# Reading the interface between a minibinder and an AraC family regulator

A phenylalanine on one of the target's helices lay in the middle of the binding site, with an aromatic patch to one side and charged and polar residues around the edge. The target was an AraC family transcriptional regulator from Chryseobacterium, and the binder was a helical miniprotein of 67 residues. All structures and outcomes here were computed predictions, not measurements, and real binding may differ.

Target sequence: MIFTRSWYLCRKHFDVEEYKKRIVKTIQFIDNNLDTELSLEKVAEIAAYSPFHFHRIFRIITDETVQNYITRKRIEKSAFYLALRKNLTVKDIYHQFGFSNHSAFNKTFKKYYGKSPSEFRKLAPENFQ

Starting binder sequence: MSEKEELKEGIIKGSKSPLAGIYQIKYFYKIKKLVDSGNPDAKELIKVYAESFNISEKELKELLKEY

Backbone model:
Amino acid sequence: MIFTRSWYLCRKHFDVEEYKKRIVKTIQFIDNNLDTELSLEKVAEIAAYSPFHFHRIFRIITDETVQNYITRKRIEKSAFYLALRKNLTVKDIYHQFGFSNHSAFNKTFKKYYGKSPSEFRKLAPENFQ
Amino acid sequence: MSEKEELKEGIIKGSKSPLAGIYQIKYFYKIKKLVDSGNPDAKELIKVYAESFNISEKELKELLKEY
């Protein structure tokens, strides 16, 4: 019966639109503050939700935890800086984006890019000509 | 389709990709080439890039002057 499913989707759509607006606001905040301390409590406050409600809603809307989103965006920004900010050391870059040590940064970066940060930096000009 | 429109489409699609970080770098260098050659298309592409990759136009223009 499509009827029940359609009503459910209409209610979900209405709730989802309000949640989407608040999640977009928090995404903009996260993306512009990746070089700061970003806790679940801080990000949930931006959305005007409790931390637990925010965590659930963020995952429903984005299909990703907020912690994974932050890590992924920090790795993306790190890659950008590795390619373009040649005057910054690898250590300068990962400290800026909240990684405590080279081993943690290296492991996470390889997970996303398949190469070490140093190798990525060496190859970046050739790959983007 | 014009080169400008191809670049706009590529920037927008690239920003939504799981590989957005790589596309951000790729299209930075493409815009840099246009800026260095004095191509007027760069002005609009800077705006599209900044919006798509969520970076301020001020920061982007500073990077373009350095590279």
């Amino acid at each position: 019966m499509i009827f029940t499913r359609s009503w459910y989707l209409c209610r979900k759509h209405f709730d989802v639109e309000e949640y989407k607006k608040r999640i977009v606001k928090t995404i903009q905040f996260i993306d512009n503050n990746l070089d700061t301390e970003l806790s679940l409590e801080k990000v949930a406050e931006i959305a005007a939700y409790s931390p637990f409600h925010f965590h659930r809603i963020f995952r429903i809307i984005t299909d990703e935890t907020v912690q994974n989103y932050i890590t992924r965006k920090r790795i993306e920004k790190s890659a950008f800086y590795l390619a373009l900010r040649k005057n910054l050391t690898v250590k300068d870059i990962y400290h800026q984006f909240g990684f405590s040590n080279h081993s943690a940064f290296n492991k996470t970066f390889k997970k996303y890019y398949g190469k070490s940060p140093s190798e990525f930096r060496k190859l970046a000009p050739e790959n983007f000509q | 389709m014009s080169e400008k429109e191809e670049l706009k489409e590529g920037i927008i699609k690239g920003s939504k990709s799981p590989l957005a970080g790589i596309y951000q770098i790729k299209y930075f260098y493409k815009i840099k080439k246009l800026v260095d050659s004095g191509n007027p298309d760069a002005k609009e592409l800077i705006k599209v890039y900044a919006e798509s990759f969520n970076i301020s136009e001020k920061e982007l223009k500073e990077l373009l002057k350095e590279y």

That phenylalanine was Phe80. The binder's second helix covered it with Gln24, Ile25 and Phe28, while Ile22, Ile25, Lys26 and Tyr29 met the target's aromatic patch of Tyr113, Phe120 and Phe128. The binder's fourth helix and tail ran past target Tyr81, Leu84 and Arg85. Each mutant was made from the best design so far, called the reference, and compared with it.

## The aromatic patch and the binder's tail

The first mutant combined isoleucine 22 to leucine with tyrosine 67 to asparagine, and it far outperformed the starting design in silico. Ile22 had touched target Tyr113 and Phe128, and leucine, which branches farther from the backbone, also reached Phe120. At the tail, Asn67 kept the tyrosine's contact with target Leu84 and added a hydrogen bond to that residue's backbone. Elsewhere, binder Tyr29 gained contact with target Gln129, and binder Ile55 with target Phe80.

A closer hydrophobic fit and an anchored tail were both plausible contributors, but neither swap was tested alone. Both were carried forward in the new reference.

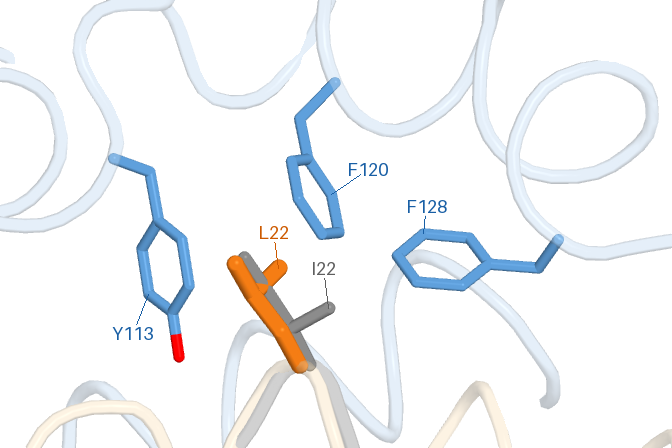
Isoleucine 22 to leucine, with the old side chain in gray, the new one in orange, and target Tyr113, Phe120 and Phe128 in blue. Only one of the repeated predictions is pictured each time, with dashes for its possible hydrogen bonds; the text follows the consensus of the predictions, so the two can differ.

Swapping isoleucine 25 to arginine greatly reduced predicted binding. Ile25 had nestled among target Phe80, Ala83, Phe120 and Phe128, and the mutant could not be placed reliably on the target. A charged group is costly to bury without a partner, so this nonpolar hollow probably could not accommodate arginine.

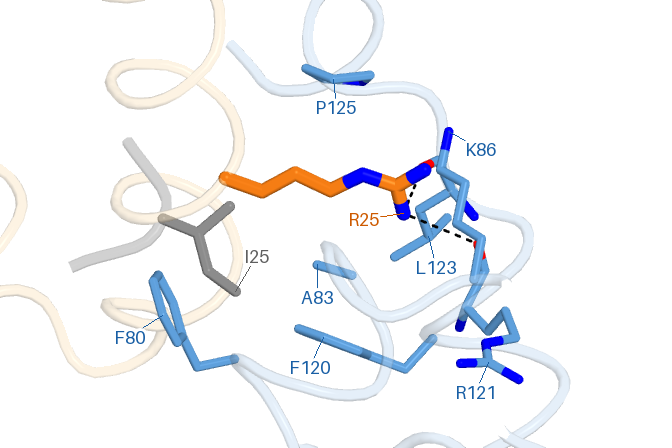
Isoleucine 25 to arginine, shown with target residues including Phe80, Ala83 and Phe120.

## Around the target's Lys77, Phe80 and Tyr81

With phenylalanine 53 to tyrosine and glutamate 59 to methionine, predicted binding was reduced. In the third helix, Phe53 had only grazed target Lys77, whereas Tyr53 made a backbone hydrogen bond to it. In the fourth, Glu59 had offered a hydrogen bond to target Tyr81 and a salt bridge to target Arg85. Methionine merely rested against that arginine, which also lost its salt bridge with binder Glu66. The missing polar contacts seemed the likelier cause, although the swaps were not separated.

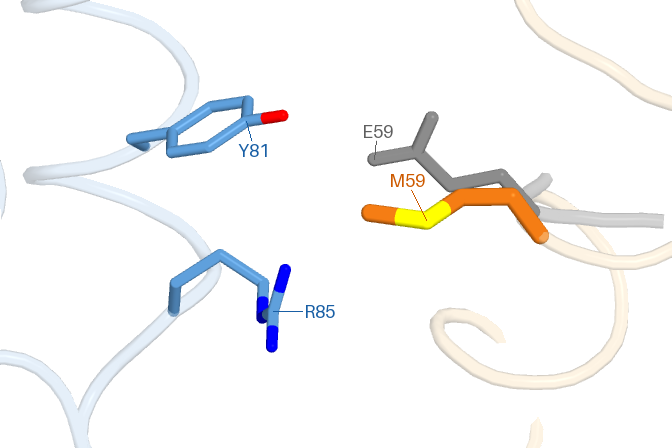
Glutamate 59 to methionine, beside target Tyr81 and Arg85.

The mutant carrying tyrosine 49 to isoleucine underperformed the reference in silico. Tyr49, in the third helix, had just brushed target Phe80, and isoleucine made no consistent target contact, while binder Glu59 gained some packing against target Tyr81. These small changes explained little. The larger ring may have helped to support the binder's own fold.

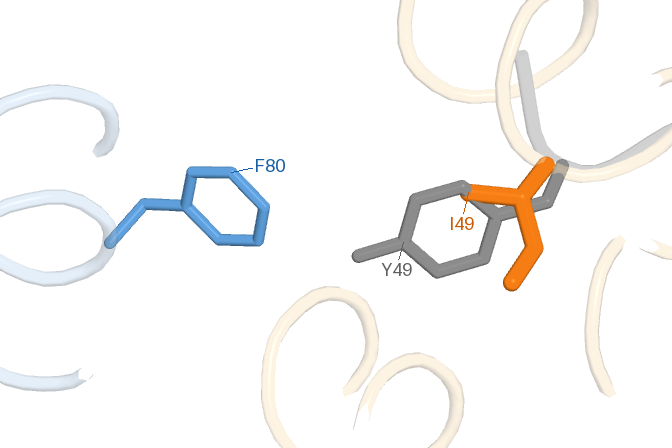
Tyrosine 49 to isoleucine, near target Phe80.

Pairing glutamine 24 to glutamate with alanine 50 to serine left predicted binding essentially unchanged. Glu24 stayed against target Phe80 and formed a salt bridge with target Lys77, which also gained a hydrogen bond with the backbone of binder Phe53. Position 50, in the third helix, had no lasting target contact in either form. Salt bridges near water often barely repay the cost of desolvating their charges, which may have been the case here. Neither swap was kept.

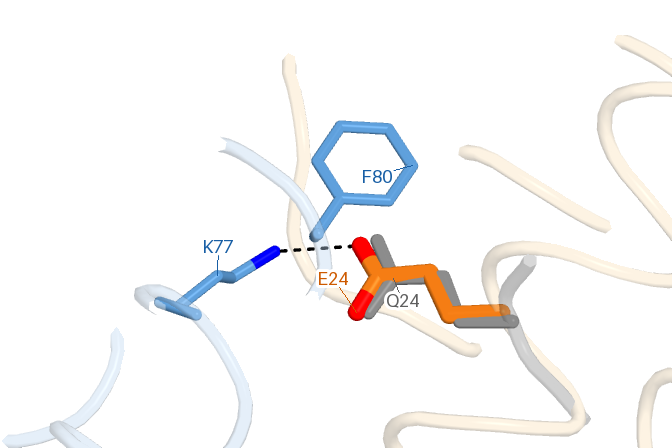
Glutamine 24 to glutamate, with target Lys77 and Phe80.

## The ridge at the target's Leu84 and Arg85

Changing tyrosine 29 to isoleucine sharply reduced predicted binding. The tyrosine had stretched from the second helix across target Leu84, Phe128 and Gln129, but isoleucine reached only Phe128. Binder Ile55 also came away from target Phe80. A short, branched side chain apparently could not span the surface that the long, flat ring had covered, despite being hydrophobic.

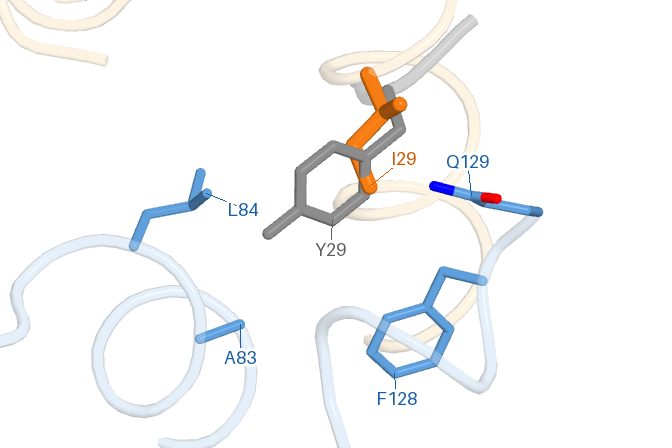
Tyrosine 29 to isoleucine, among target Ala83, Leu84, Phe128 and Gln129.

Leucine 63 to methionine performed about as well as the reference in silico. From the fourth helix, either side chain lay against target Phe80, Leu84 and Arg85. The two are similar in volume, which suggested that nonpolar bulk mattered more here than exact shape. The reference retained leucine.

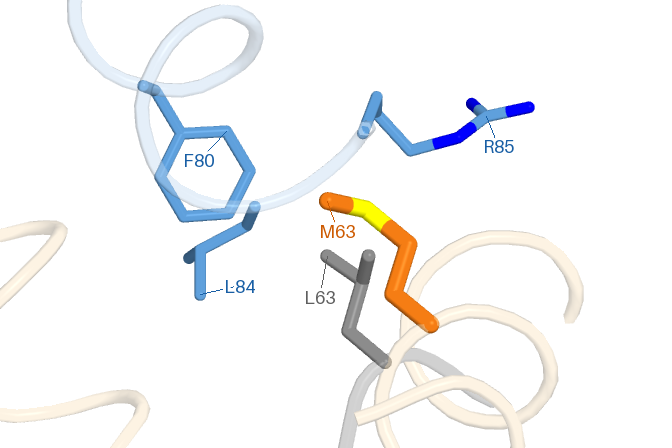
Leucine 63 to methionine, with target Phe80, Leu84 and Arg85.

A mutant joining glutamate 66 to glutamine with asparagine 67 to phenylalanine underperformed by a wide margin in silico. In the reference, Glu66 had paired with target Arg85, and Asn67 had hydrogen-bonded to the backbone of target Leu84. The mutant gave no trustworthy complex from which to read new contacts. Glutamine lacks the charge for a salt bridge and phenylalanine lacks a polar side chain, so either change, or both, could have loosened this end of the binder.

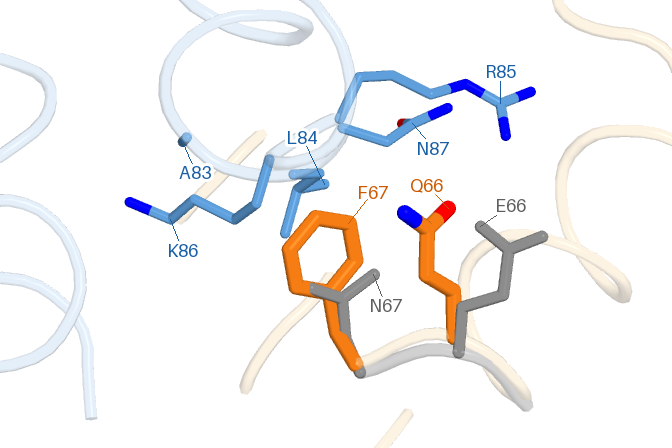
Glutamate 66 to glutamine and asparagine 67 to phenylalanine, laid onto the earlier design's pose near target Leu84, Arg85 and Lys86.

## The cover over the target's Phe80

When the swap was phenylalanine 53 to lysine, predicted binding was greatly reduced. Phe53 had made only glancing contact with target Lys77. In the mutant, Lys53 and binder Tyr49 settled against target Phe80, while binder Gln24, Phe28 and Ile55 all lost touch with it. The original ring may have held its neighbors in position, which would explain how a residue with so little direct contact could matter.

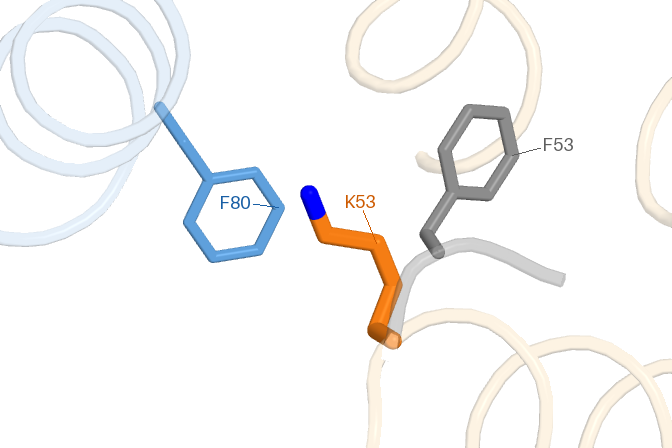
Phenylalanine 53 to lysine, beside target Phe80.

Together, phenylalanine 28 to isoleucine and asparagine 67 to aspartate severely reduced predicted binding. Phe28 had bridged target Phe80 and Leu84, Asn67 had held the backbone of that leucine, and no dependable arrangement emerged for the mutant. Isoleucine offers less surface than a ring, and a charged aspartate side chain cannot donate a hydrogen bond as asparagine can. Either difference could have contributed.

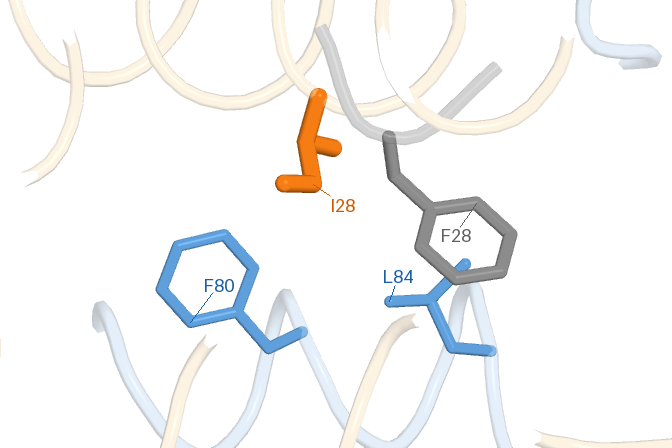
Phenylalanine 28 to isoleucine, with target Phe80 and Leu84.

## The start of the second helix and the binder's loops

Leucine 22 to arginine, made alongside glutamine 24 to aspartate, underperformed in silico. Arg22 hydrogen-bonded to the backbone of target Tyr112 and still touched Tyr113, but gave up the leucine's contacts with target Phe120 and Phe128. Asp24 remained on target Phe80, although binder Phe28 slipped off it. The new bond may have been a poor trade for nonpolar contact, and the shorter side chain at 24 may have added to the cost.

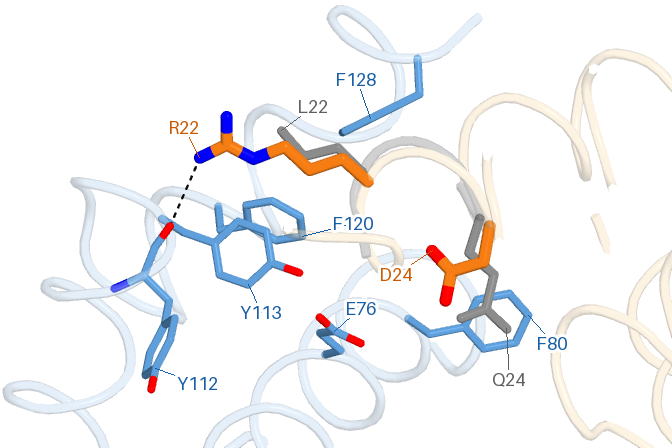
Leucine 22 to arginine and glutamine 24 to aspartate, with target residues including Phe80, Tyr112, Tyr113, Phe120 and Phe128.

After a swap of leucine 22 to methionine, predicted binding was about the same. Methionine kept target Tyr113 and Phe128 but no longer met Phe120. That contact therefore seemed dispensable when a sizeable nonpolar side chain covered the rest of the patch, a reason not to credit the first mutant's gain to Phe120 alone. Leucine stayed in the reference.

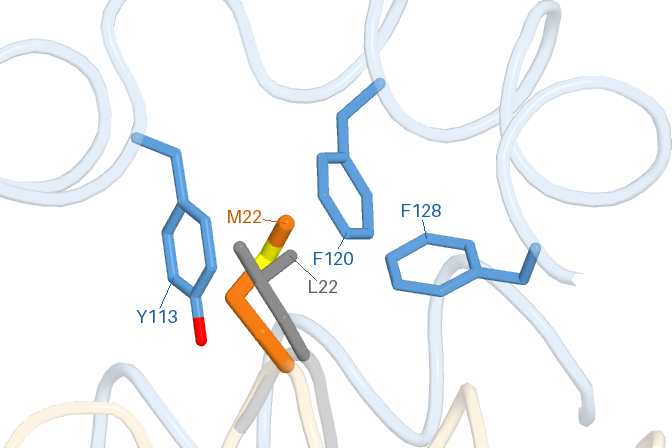
Leucine 22 to methionine, with target Tyr113, Phe120 and Phe128.

The mutant with asparagine 54 to tyrosine and asparagine 67 to tryptophan heavily underperformed in silico. In the loop after the third helix, Tyr54 preserved the contact with target Asp31 and the backbone hydrogen bond to target Lys77, and extended to target Asn32. The backbone of binder Phe53 also bonded to that lysine. Trp67 lay across target Leu84 and Lys86, but the asparagine's hydrogen bond was gone. Binder Glu66 lost its salt bridge with target Arg85, and binder Tyr29 parted from target Gln129.

The added aromatic surface apparently did not compensate for these losses. Every mutant that replaced Asn67 fared much worse, but each carried another swap, so the evidence against changing it remained circumstantial.

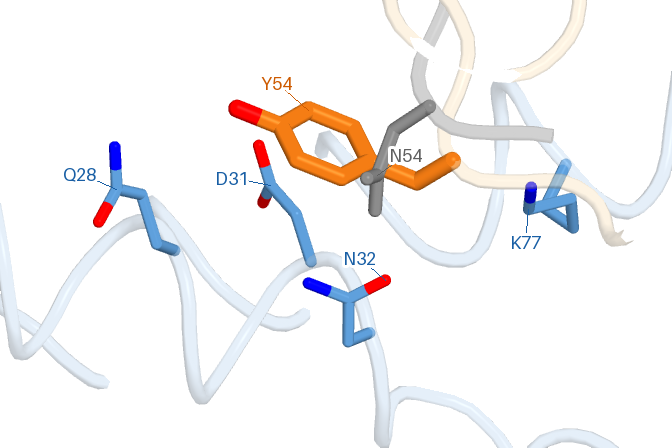
Asparagine 54 to tyrosine, near target Gln28, Asp31, Asn32 and Lys77.

On its own, glutamine 24 to glutamate roughly matched the reference in silico. Contact with target Phe80 persisted, and target Lys77 again gained a salt bridge with Glu24 and a hydrogen bond with the backbone of binder Phe53. This made it unlikely that Ser50 had masked a benefit earlier. The swap was not carried forward.

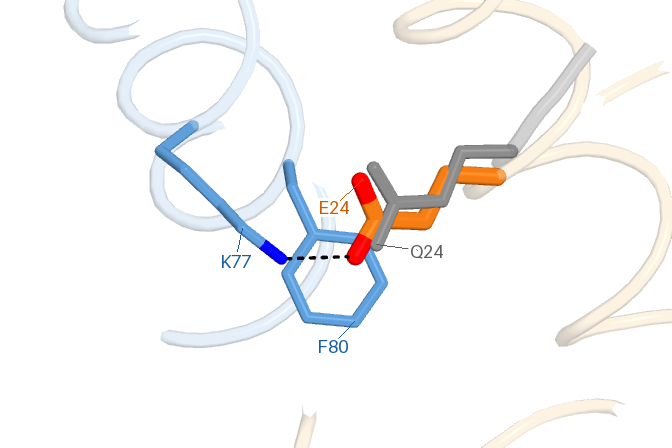
Glutamine 24 to glutamate as a single swap, with target Lys77 and Phe80.

Leucine 19 to asparagine improved predicted binding. This position lay in the loop before the second helix, and neither residue made consistent contact with the target, so the contacts did not explain the gain. Asparagine tolerates water and tight backbone turns better than leucine does, and it may have suited the loop. This mutant became the reference.

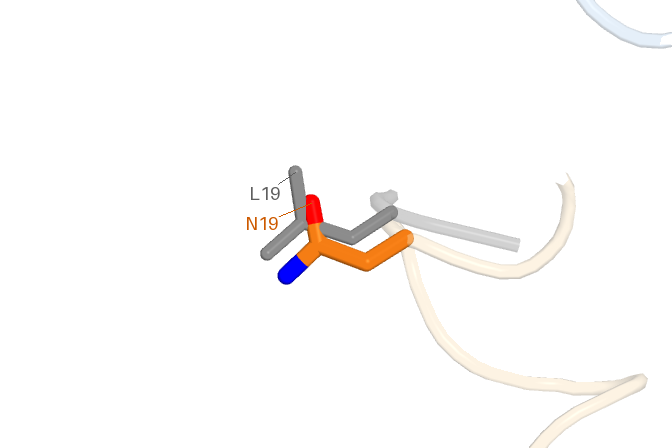
Leucine 19 to asparagine, with no target residue close enough to be drawn.

Leucine 22 to alanine underperformed that reference in silico. Where leucine had spanned target Tyr113, Phe120 and Phe128, alanine's methyl group reached only Phe128. Taken with the methionine and arginine mutants, this suggested that the position needed both reach and nonpolar character.

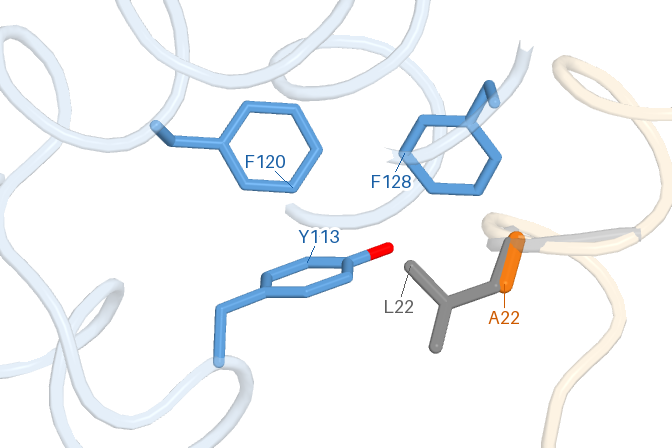
Leucine 22 to alanine, with target Tyr113, Phe120 and Phe128.

With glutamine 24 to valine, predicted binding was reduced. Valine still touched target Phe80, but contacts shifted elsewhere. Binder Lys26 met target Phe128 as binder Leu22 left it, binder Tyr29 traded target Gln129 for Pro125, and binder Asn54 lost a hydrogen bond to the backbone of target Asp31. Valine branches close to the backbone and suits helices less well than glutamine or glutamate, so it may have changed how the second helix sat.

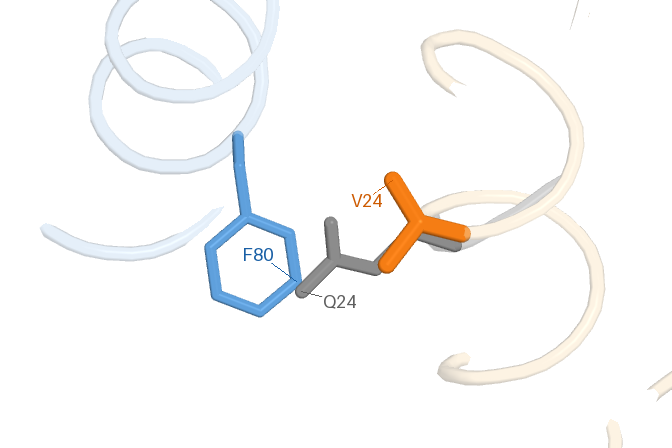
Glutamine 24 to valine, beside target Phe80.

## The interface as a whole

The best design overall carried leucine 19 to asparagine, isoleucine 22 to leucine and tyrosine 67 to asparagine. It far outperformed the starting design in silico, and its interface was predicted with confidence.

Final binder sequence: MSEKEELKEGIIKGSKSPNAGLYQIKYFYKIKKLVDSGNPDAKELIKVYAESFNISEKELKELLKEN

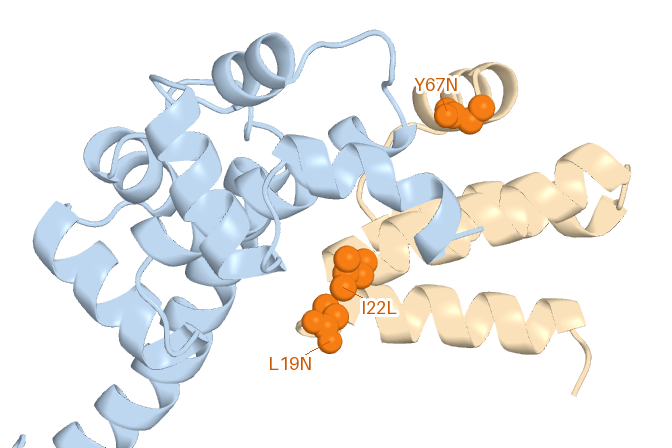
The final complex, with the target in pale blue, the binder in pale orange and the side chains that differ from the start as orange spheres.

The predictions favored a second helix that presented a broad nonpolar face to target Phe80, Leu84 and the aromatic patch. On the binder, that meant leucine or methionine at 22, isoleucine at 25, tyrosine at 29 and probably phenylalanine at 28, supported by leucine or methionine at 63. Position 24 did best with the longer polar side chains of glutamine or glutamate. At the margins, the predictions preferred Tyr49, Phe53 and Asn19, despite their having little or no target contact.

Around this core, the favored designs kept binder Glu59 and Glu66 paired with target Arg85, Asn54 beside target Asp31, and Asn67 bonded to the backbone of target Leu84, although the evidence for these came from combined swaps. The changes to avoid were a positive charge at binder position 25 or 53, a much shorter side chain at 22, 24, 29 or 49, and probably any trade of the rim's hydrogen bonds and salt bridges for hydrophobic bulk.